# Fitting a helical minibinder to a DnaB-like helicase domain

A protein surface that mixes hydrocarbon with charge poses a chemical problem: a binder must cover the nonpolar patches while compensating any polar group it removes from water. Here that surface belongs to a DnaB-like helicase N-terminal domain-containing protein from the Pseudomonas syringae group, and a 75-residue minibinder meets it with its second and third helices.

Target sequence: MNISDMSPPHSVEAEQAVLGGLMLDNEAWDLIADRVHADVFFKREHKLIFRSISVLAEASKPFGVVTVADSMPGIEEAGGLAYLSDIARN

Starting binder: SEELARIEALKARLVEIGKRAETPEEYEAFSRKVDRFFRRVRRAAAETGSEELKLAYFDLAIDMLLEVVEVARRQ

Backbone model:
């Protein structure tokens, strides 16, 4: 068995639920700011999205799908605007 | 709420399953159960008209995400 084929326990659905929830309801930042940091996320794309959300939130700026997409240089590394829209929709 | 209570009970069971997981197969099964948990939580949050319940569901989502991280670190 190739060691690179084994991943630690993770849940893409969990990560999507948290990121999508934040983008849909920016007030939820108050529940998460002191509990979650980018290293909590397994997927690299999700780390990038969370970092963008964190920067915007700390600057007191909105972090909905459009504003997160606009703030991210290299958004295609995070799956593009389509991905952001998909995770926020569900 | 009855659905909130059911989801809280499911979370508690999943926490115990994660604590007992030892093999790669058990870790993968744990992860799949967590995925199903999150789908149920997201559905419940989307279906309720109660903002109070939506926040409670989001808090449970955060709790479970953090528990998954803890299980991963035990490896």

All structures and binding effects described here come from computation rather than experiment. Each step makes replacements in the reference, the best design so far, and is compared with it.

## Step 1. Positions 55 and 62

L55R/I62V, in helix 3, is predicted to stabilize the complex. Leu55 only grazes the target, whereas Arg55 forms a salt bridge with target Asp25 and lies against Leu31. The smaller Val62 keeps target Ile32 and exchanges Arg35 for Val18. Either the charge pair or the shifted nonpolar fit could be responsible, and both enter the reference.

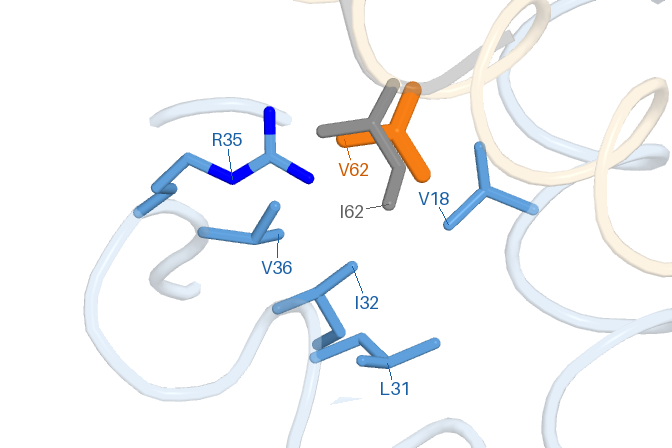
I62V near target Val18, Leu31, Ile32, Arg35 and Val36, with the old side chain gray, the new one orange and target residues blue. The close-ups each come from a single predicted structure, whose polar contacts are dashed; the discussion ignores those that don't recur across predictions.

## Step 2. Position 66

L66D, in helix 3, is predicted to be severely damaging and is discarded. Leu66 rests against target Arg35 and Val40. Aspartate makes a salt bridge with Arg35 but loses Val40, and binder Val62 leaves target Val18. The new ion pair probably cannot repay the cost of stripping water from a carboxylate beside nonpolar surface.

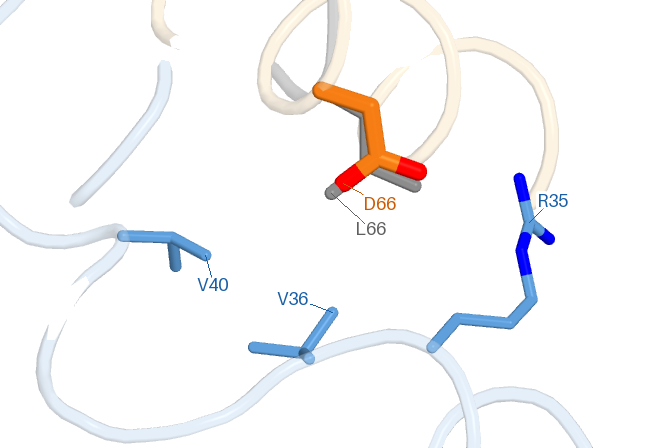
L66D with target Arg35, Val36 and Val40.

## Step 3. Positions 58 and 65

F58R/L65F, in helix 3, leaves the modelled interaction essentially unchanged. Arg58 gives up most of the phenylalanine's nonpolar contacts and pairs with target Asp25, which binder Arg55 loses. Phe65 extends the leucine's contacts to target Glu15 and Val36. Gains and losses may cancel, and the reference stands.

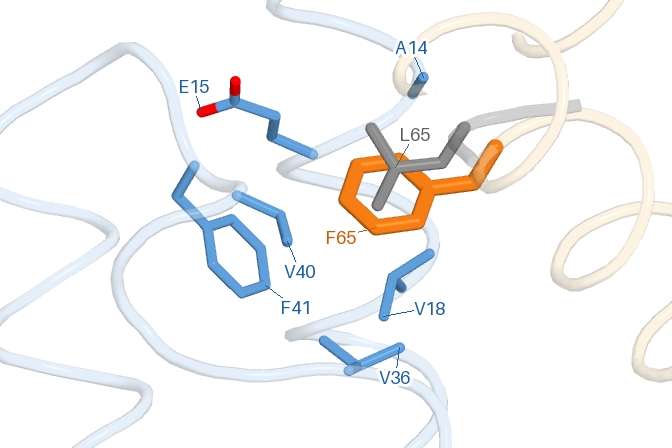
L65F among target Ala14, Glu15, Val18, Val36, Val40 and Phe41.

## Step 4. Positions 35, 42 and 46

D35M/R42A/A46N, in helix 2, is predicted to destabilize the complex greatly and is dropped. Met35 cannot keep the aspartate's hydrogen bond to target Ser11. Ala42 loses the arginine's salt bridge to target Glu13 and its hydrogen bonds to Gln16 and the backbone of Ile87 and Asn90, while Asn46 hardly reaches Asn90. Losing this polar network is a plausible cause, though no single replacement can be blamed.

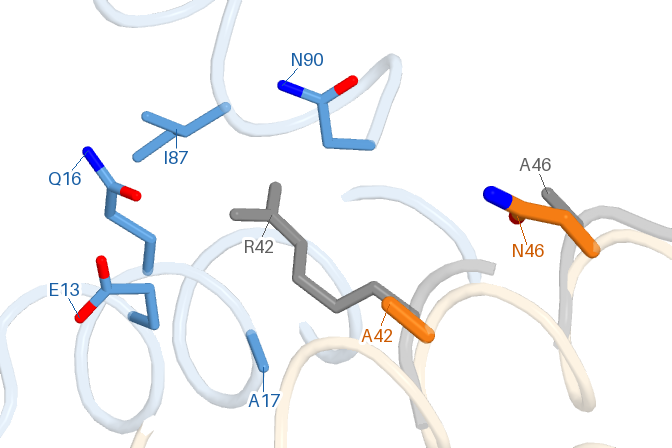
R42A/A46N with target Glu13, Gln16, Ala17, Ile87 and Asn90.

## Step 5. Position 39

R39V, in helix 2, is predicted to be tolerated, without displacing the reference. Arg39 lies against target Glu13, which the short valine only brushes. That contact apparently contributes little.

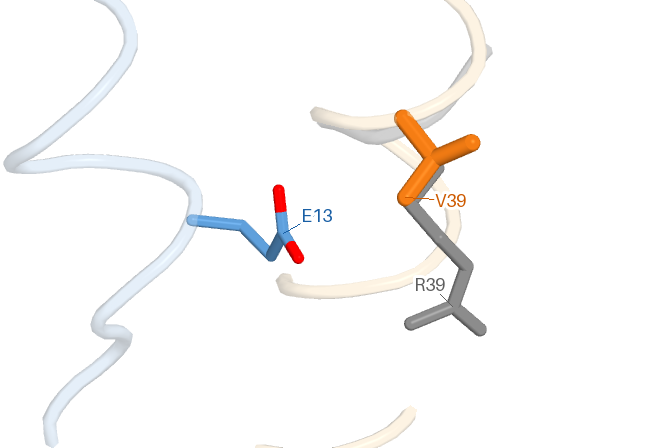
R39V beside target Glu13.

## Step 6. Positions 45, 58 and 59

With A45H/F58H/D59M, the modelled interaction gets stronger, and all three are carried forward. In helix 3, His58 covers less nonpolar surface than phenylalanine but hydrogen-bonds to the backbone of target Val18. Met59 lies across target Leu31 and Ile32, replacing a carboxylate that made little contact. His45, in helix 2, merely skims target Leu24. The helix 3 changes are the likelier contributors, but neither is isolated.

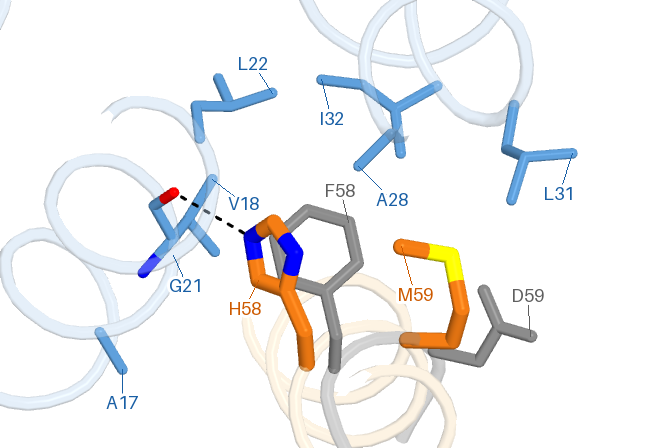
F58H/D59M with target Ala17, Val18, Gly21, Leu22, Ala28, Leu31 and Ile32.

## Step 7. Position 38

For F38I, in helix 2, the predicted effect is strongly positive, giving a new reference. Both side chains touch target Glu13 and Ala14, but with isoleucine, binder Arg42 also reaches target Ala17, and binder Leu65 reaches Glu15 and Val40. Removing the bulky ring may let both helices settle closer.

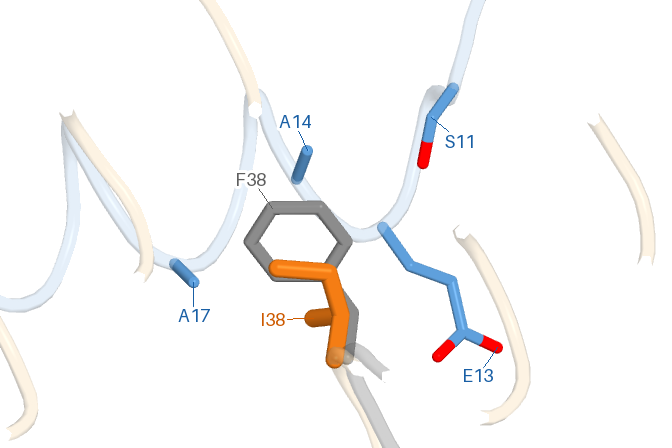
F38I facing target Ser11, Glu13, Ala14 and Ala17.

## Step 8. Position 71

V71I, late in helix 3, has a neutral predicted effect and is not kept. Both residues only graze target Pro9, so the extra carbon finds little to cover.

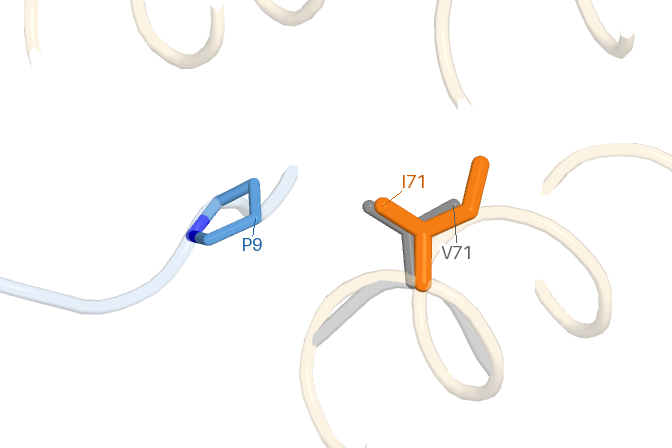
V71I near target Pro9.

## Step 9. Position 38

The modelled interaction gets weaker with I38N, so isoleucine stays. Asparagine touches the same target residues, Glu13 and Ala14, but brings an amide that gains no hydrogen bond to them. Together with step 7, this suggests that the position needs both modest size and nonpolar character.

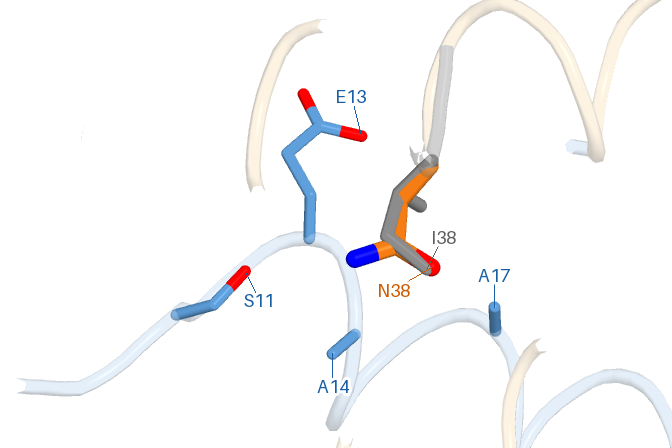
I38N facing target Ser11, Glu13, Ala14 and Ala17.

## Step 10. Positions 31 and 65

S31F/L65D is predicted to be highly damaging and is set aside. Phe31, in helix 2, gains contact with target Pro9 and His10, while binder Tyr27 loses Pro9. Asp65 abandons target Val40 and Phe41 and puts negative charge close to Glu15. Repulsion and lost nonpolar contact are likely causes, although the new ring may share the blame.

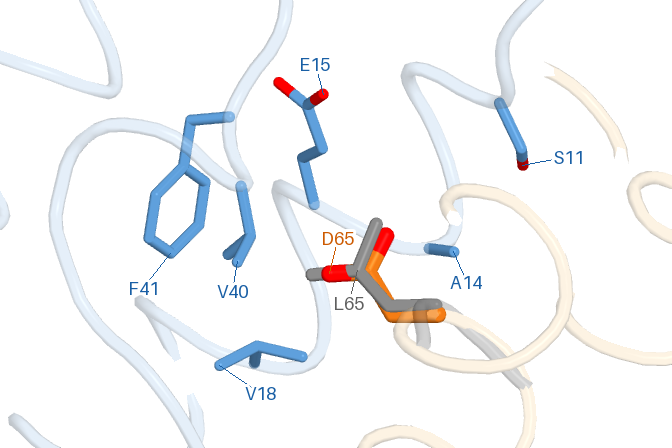
L65D among target Ser11, Ala14, Glu15, Val18, Val40 and Phe41.

## Step 11. Position 65

L65F on its own is predicted to be tolerated, and the reference keeps leucine. The ring meets the same target residues: Ala14, Glu15, Val18, Val40 and Phe41. This pocket seems to accept either hydrophobic shape without rewarding extra bulk.

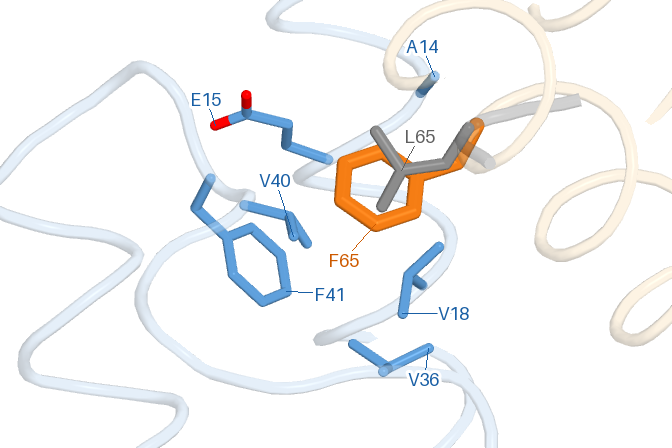
L65F with target Ala14, Glu15, Val18, Val36, Val40 and Phe41.

## Step 12. Position 61

A61M, in helix 3, makes little predicted difference and is not adopted. Methionine reaches target Ala17 more fully than alanine does, but binder Arg42, His58 and Leu65 each lose a contact. The added bulk may simply redistribute the interface.

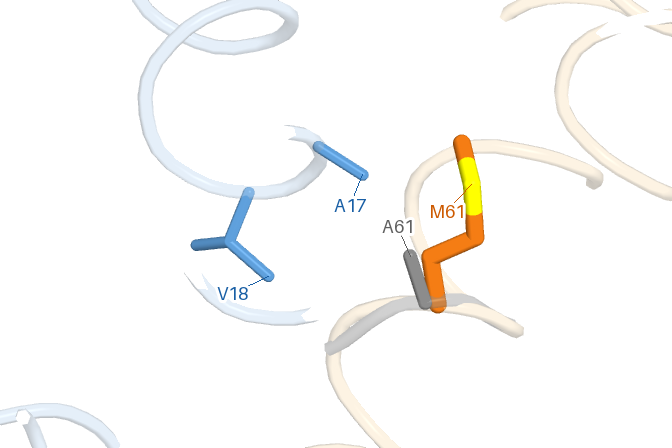
A61M beside target Ala17 and Val18.

## Step 13. Position 59

With M59I, the modelled interaction holds steady, and methionine remains. The shorter, branched isoleucine keeps target Leu31 but loses Ile32, suggesting some freedom in the shape of this nonpolar side chain.

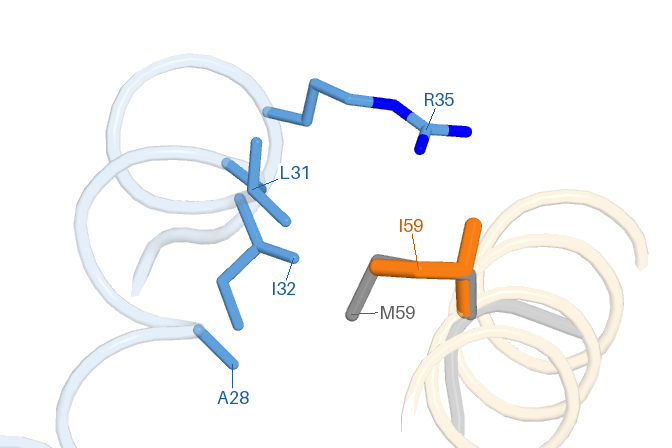
M59I near target Ala28, Leu31, Ile32 and Arg35.

## Step 14. Position 34

The predicted effect of V34L, in helix 2, is negligible, so the reference is unchanged. Both side chains rest against target Ser11, a small polar residue that probably offers little to a larger hydrocarbon.

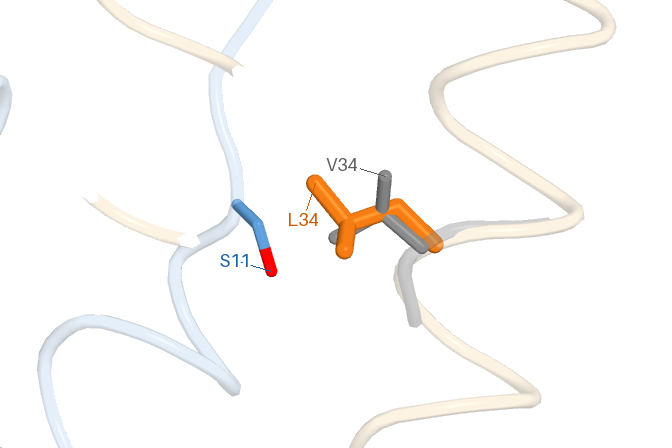
V34L beside target Ser11.

## Step 15. Positions 24, 42 and 68

P24W/R42S/V68M is predicted to be tolerated but is not carried forward. Trp24 spreads over target Met1, Met6 and Ser7, and Met68 adds target Pro9 to its His10 contact. Ser42 loses the hydrogen bond to target Gln16 and most contact with Ala17 and Asn90. Either Arg42 is dispensable here or the new contacts offset its loss.

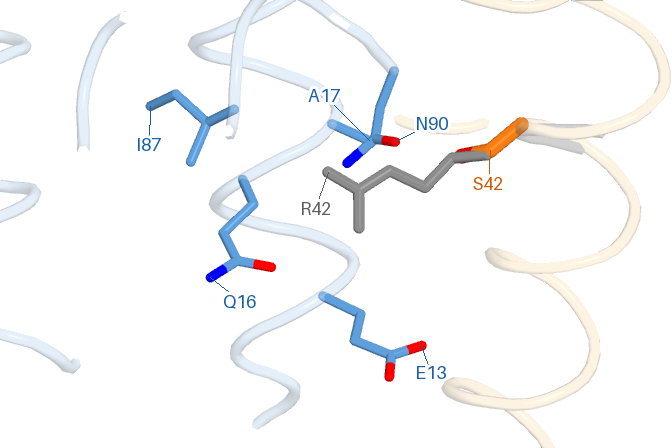
R42S with target Glu13, Gln16, Ala17, Ile87 and Asn90.

## Step 16. Positions 27, 38 and 42

Y27M/I38F/R42I, in helix 2, has a strongly negative predicted effect and is discarded. Met27 retains target Pro9, Phe38 shifts from target Glu13 toward Ser11, and Ile42 loses the bond to target Gln16. Binder Asp35 and Arg39 also lose their polar links to target Ser11 and Glu13. Given step 7, the restored ring is the leading suspect.

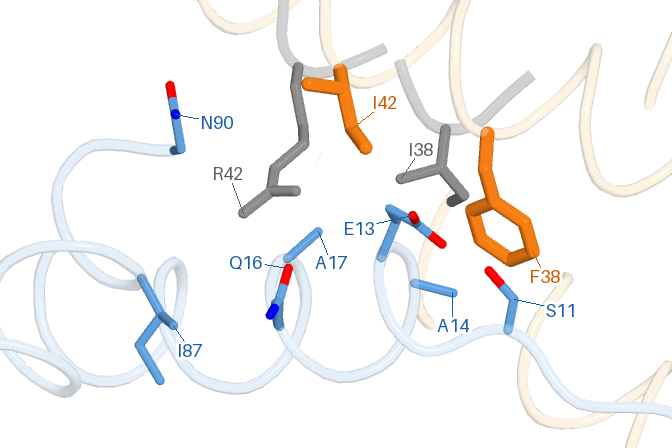
I38F/R42I with target Ser11, Glu13, Ala14, Gln16, Ala17, Ile87 and Asn90.

## Step 17. Positions 30, 58 and 75

F30L/H58F/Q75S is predicted to be neutral, and the reference stands. Leu30 and Ser75 scarcely meet the target. Phe58 trades the histidine's hydrogen bonds to the backbone of target Val18 and Leu22 for contact with Ala28 and Ile32. The trade appears even, hinting that Met59 may have mattered more than His58 in step 6.

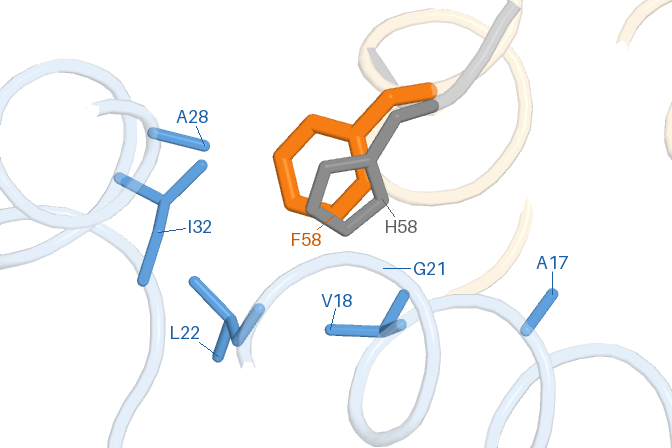
H58F among target Ala17, Val18, Gly21, Leu22, Ala28 and Ile32.

## Step 18. Positions 25, 27 and 42

E25R/Y27W/R42I, in helix 2, hardly alters the modelled interaction and is not kept. Arg25 makes no lasting contact, and Trp27 covers target Pro9 as tyrosine does. Ile42 retains target Ala17 and Asn90 without the bond to Gln16. R42I alone is therefore unlikely to explain step 16.

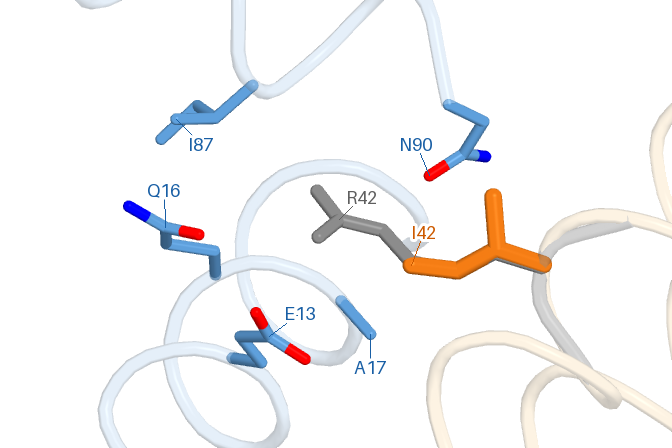
R42I with target Glu13, Gln16, Ala17, Ile87 and Asn90.

## Step 19. Positions 58, 66 and 72

H58F/L66A/A72G, in helix 3, is predicted to be tolerated and leaves the reference in place. Phe58 again exchanges hydrogen bonds for nonpolar contact, while Ala66 and Gly72 largely withdraw from target Arg35 and Pro9, respectively. Since alanine is accepted here, the damage in step 2 probably comes from aspartate's charge more than from losing leucine.

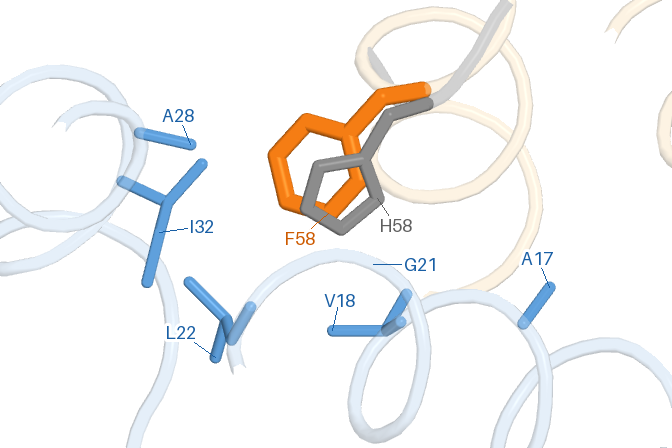
H58F with target Ala17, Val18, Gly21, Leu22, Ala28 and Ile32.

## What the target asks of a binder

The best design comes from step 7 and carries F38I/A45H/L55R/F58H/D59M/I62V. It is predicted to form a much more stable complex than the starting binder, with a confidently modelled interface.

Final binder: SEELARIEALKARLVEIGKRAETPEEYEAFSRKVDRFIRRVRRAHAETGSEELKRAYHMLAVDMLLEVVEVARRQ

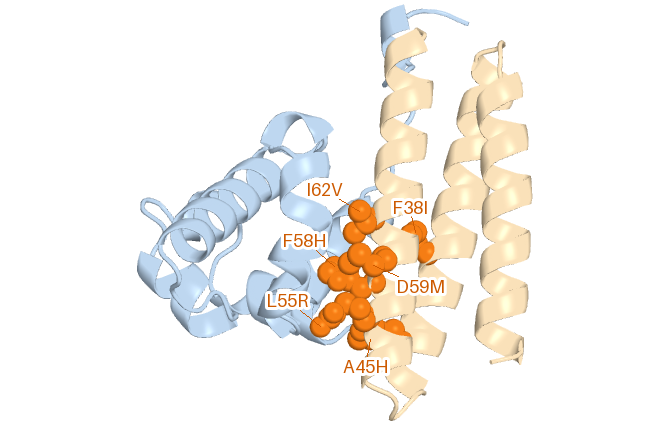
The whole final complex, with the target pale blue, the binder pale orange and side chains that differ from the start as orange spheres.

The predictions favor a largely nonpolar core. The clearest preference is at binder position 38, where isoleucine suits target Glu13 and Ala14 better than phenylalanine or asparagine. Position 65 takes leucine or phenylalanine against target Val18, Val40 and Phe41. Methionine or isoleucine at 59 and valine at 62 cover the patch around target Leu31 and Ile32, while 58 accepts histidine or phenylalanine over target Gly21 and Leu22.

Around this core, the favored design pairs binder Arg55 with target Asp25, binder Asp63 with target Arg35, and binder Asp35 with target Ser11, though none of these links is tested alone. Positions 39 and 42 appear more forgiving, and extra bulk at 34, 61 or 71 brings no predicted gain. The models argue against a phenyl ring or an amide at 38, a carboxylate at 66 and probably at 65, and removing several of helix 2's polar contacts at once.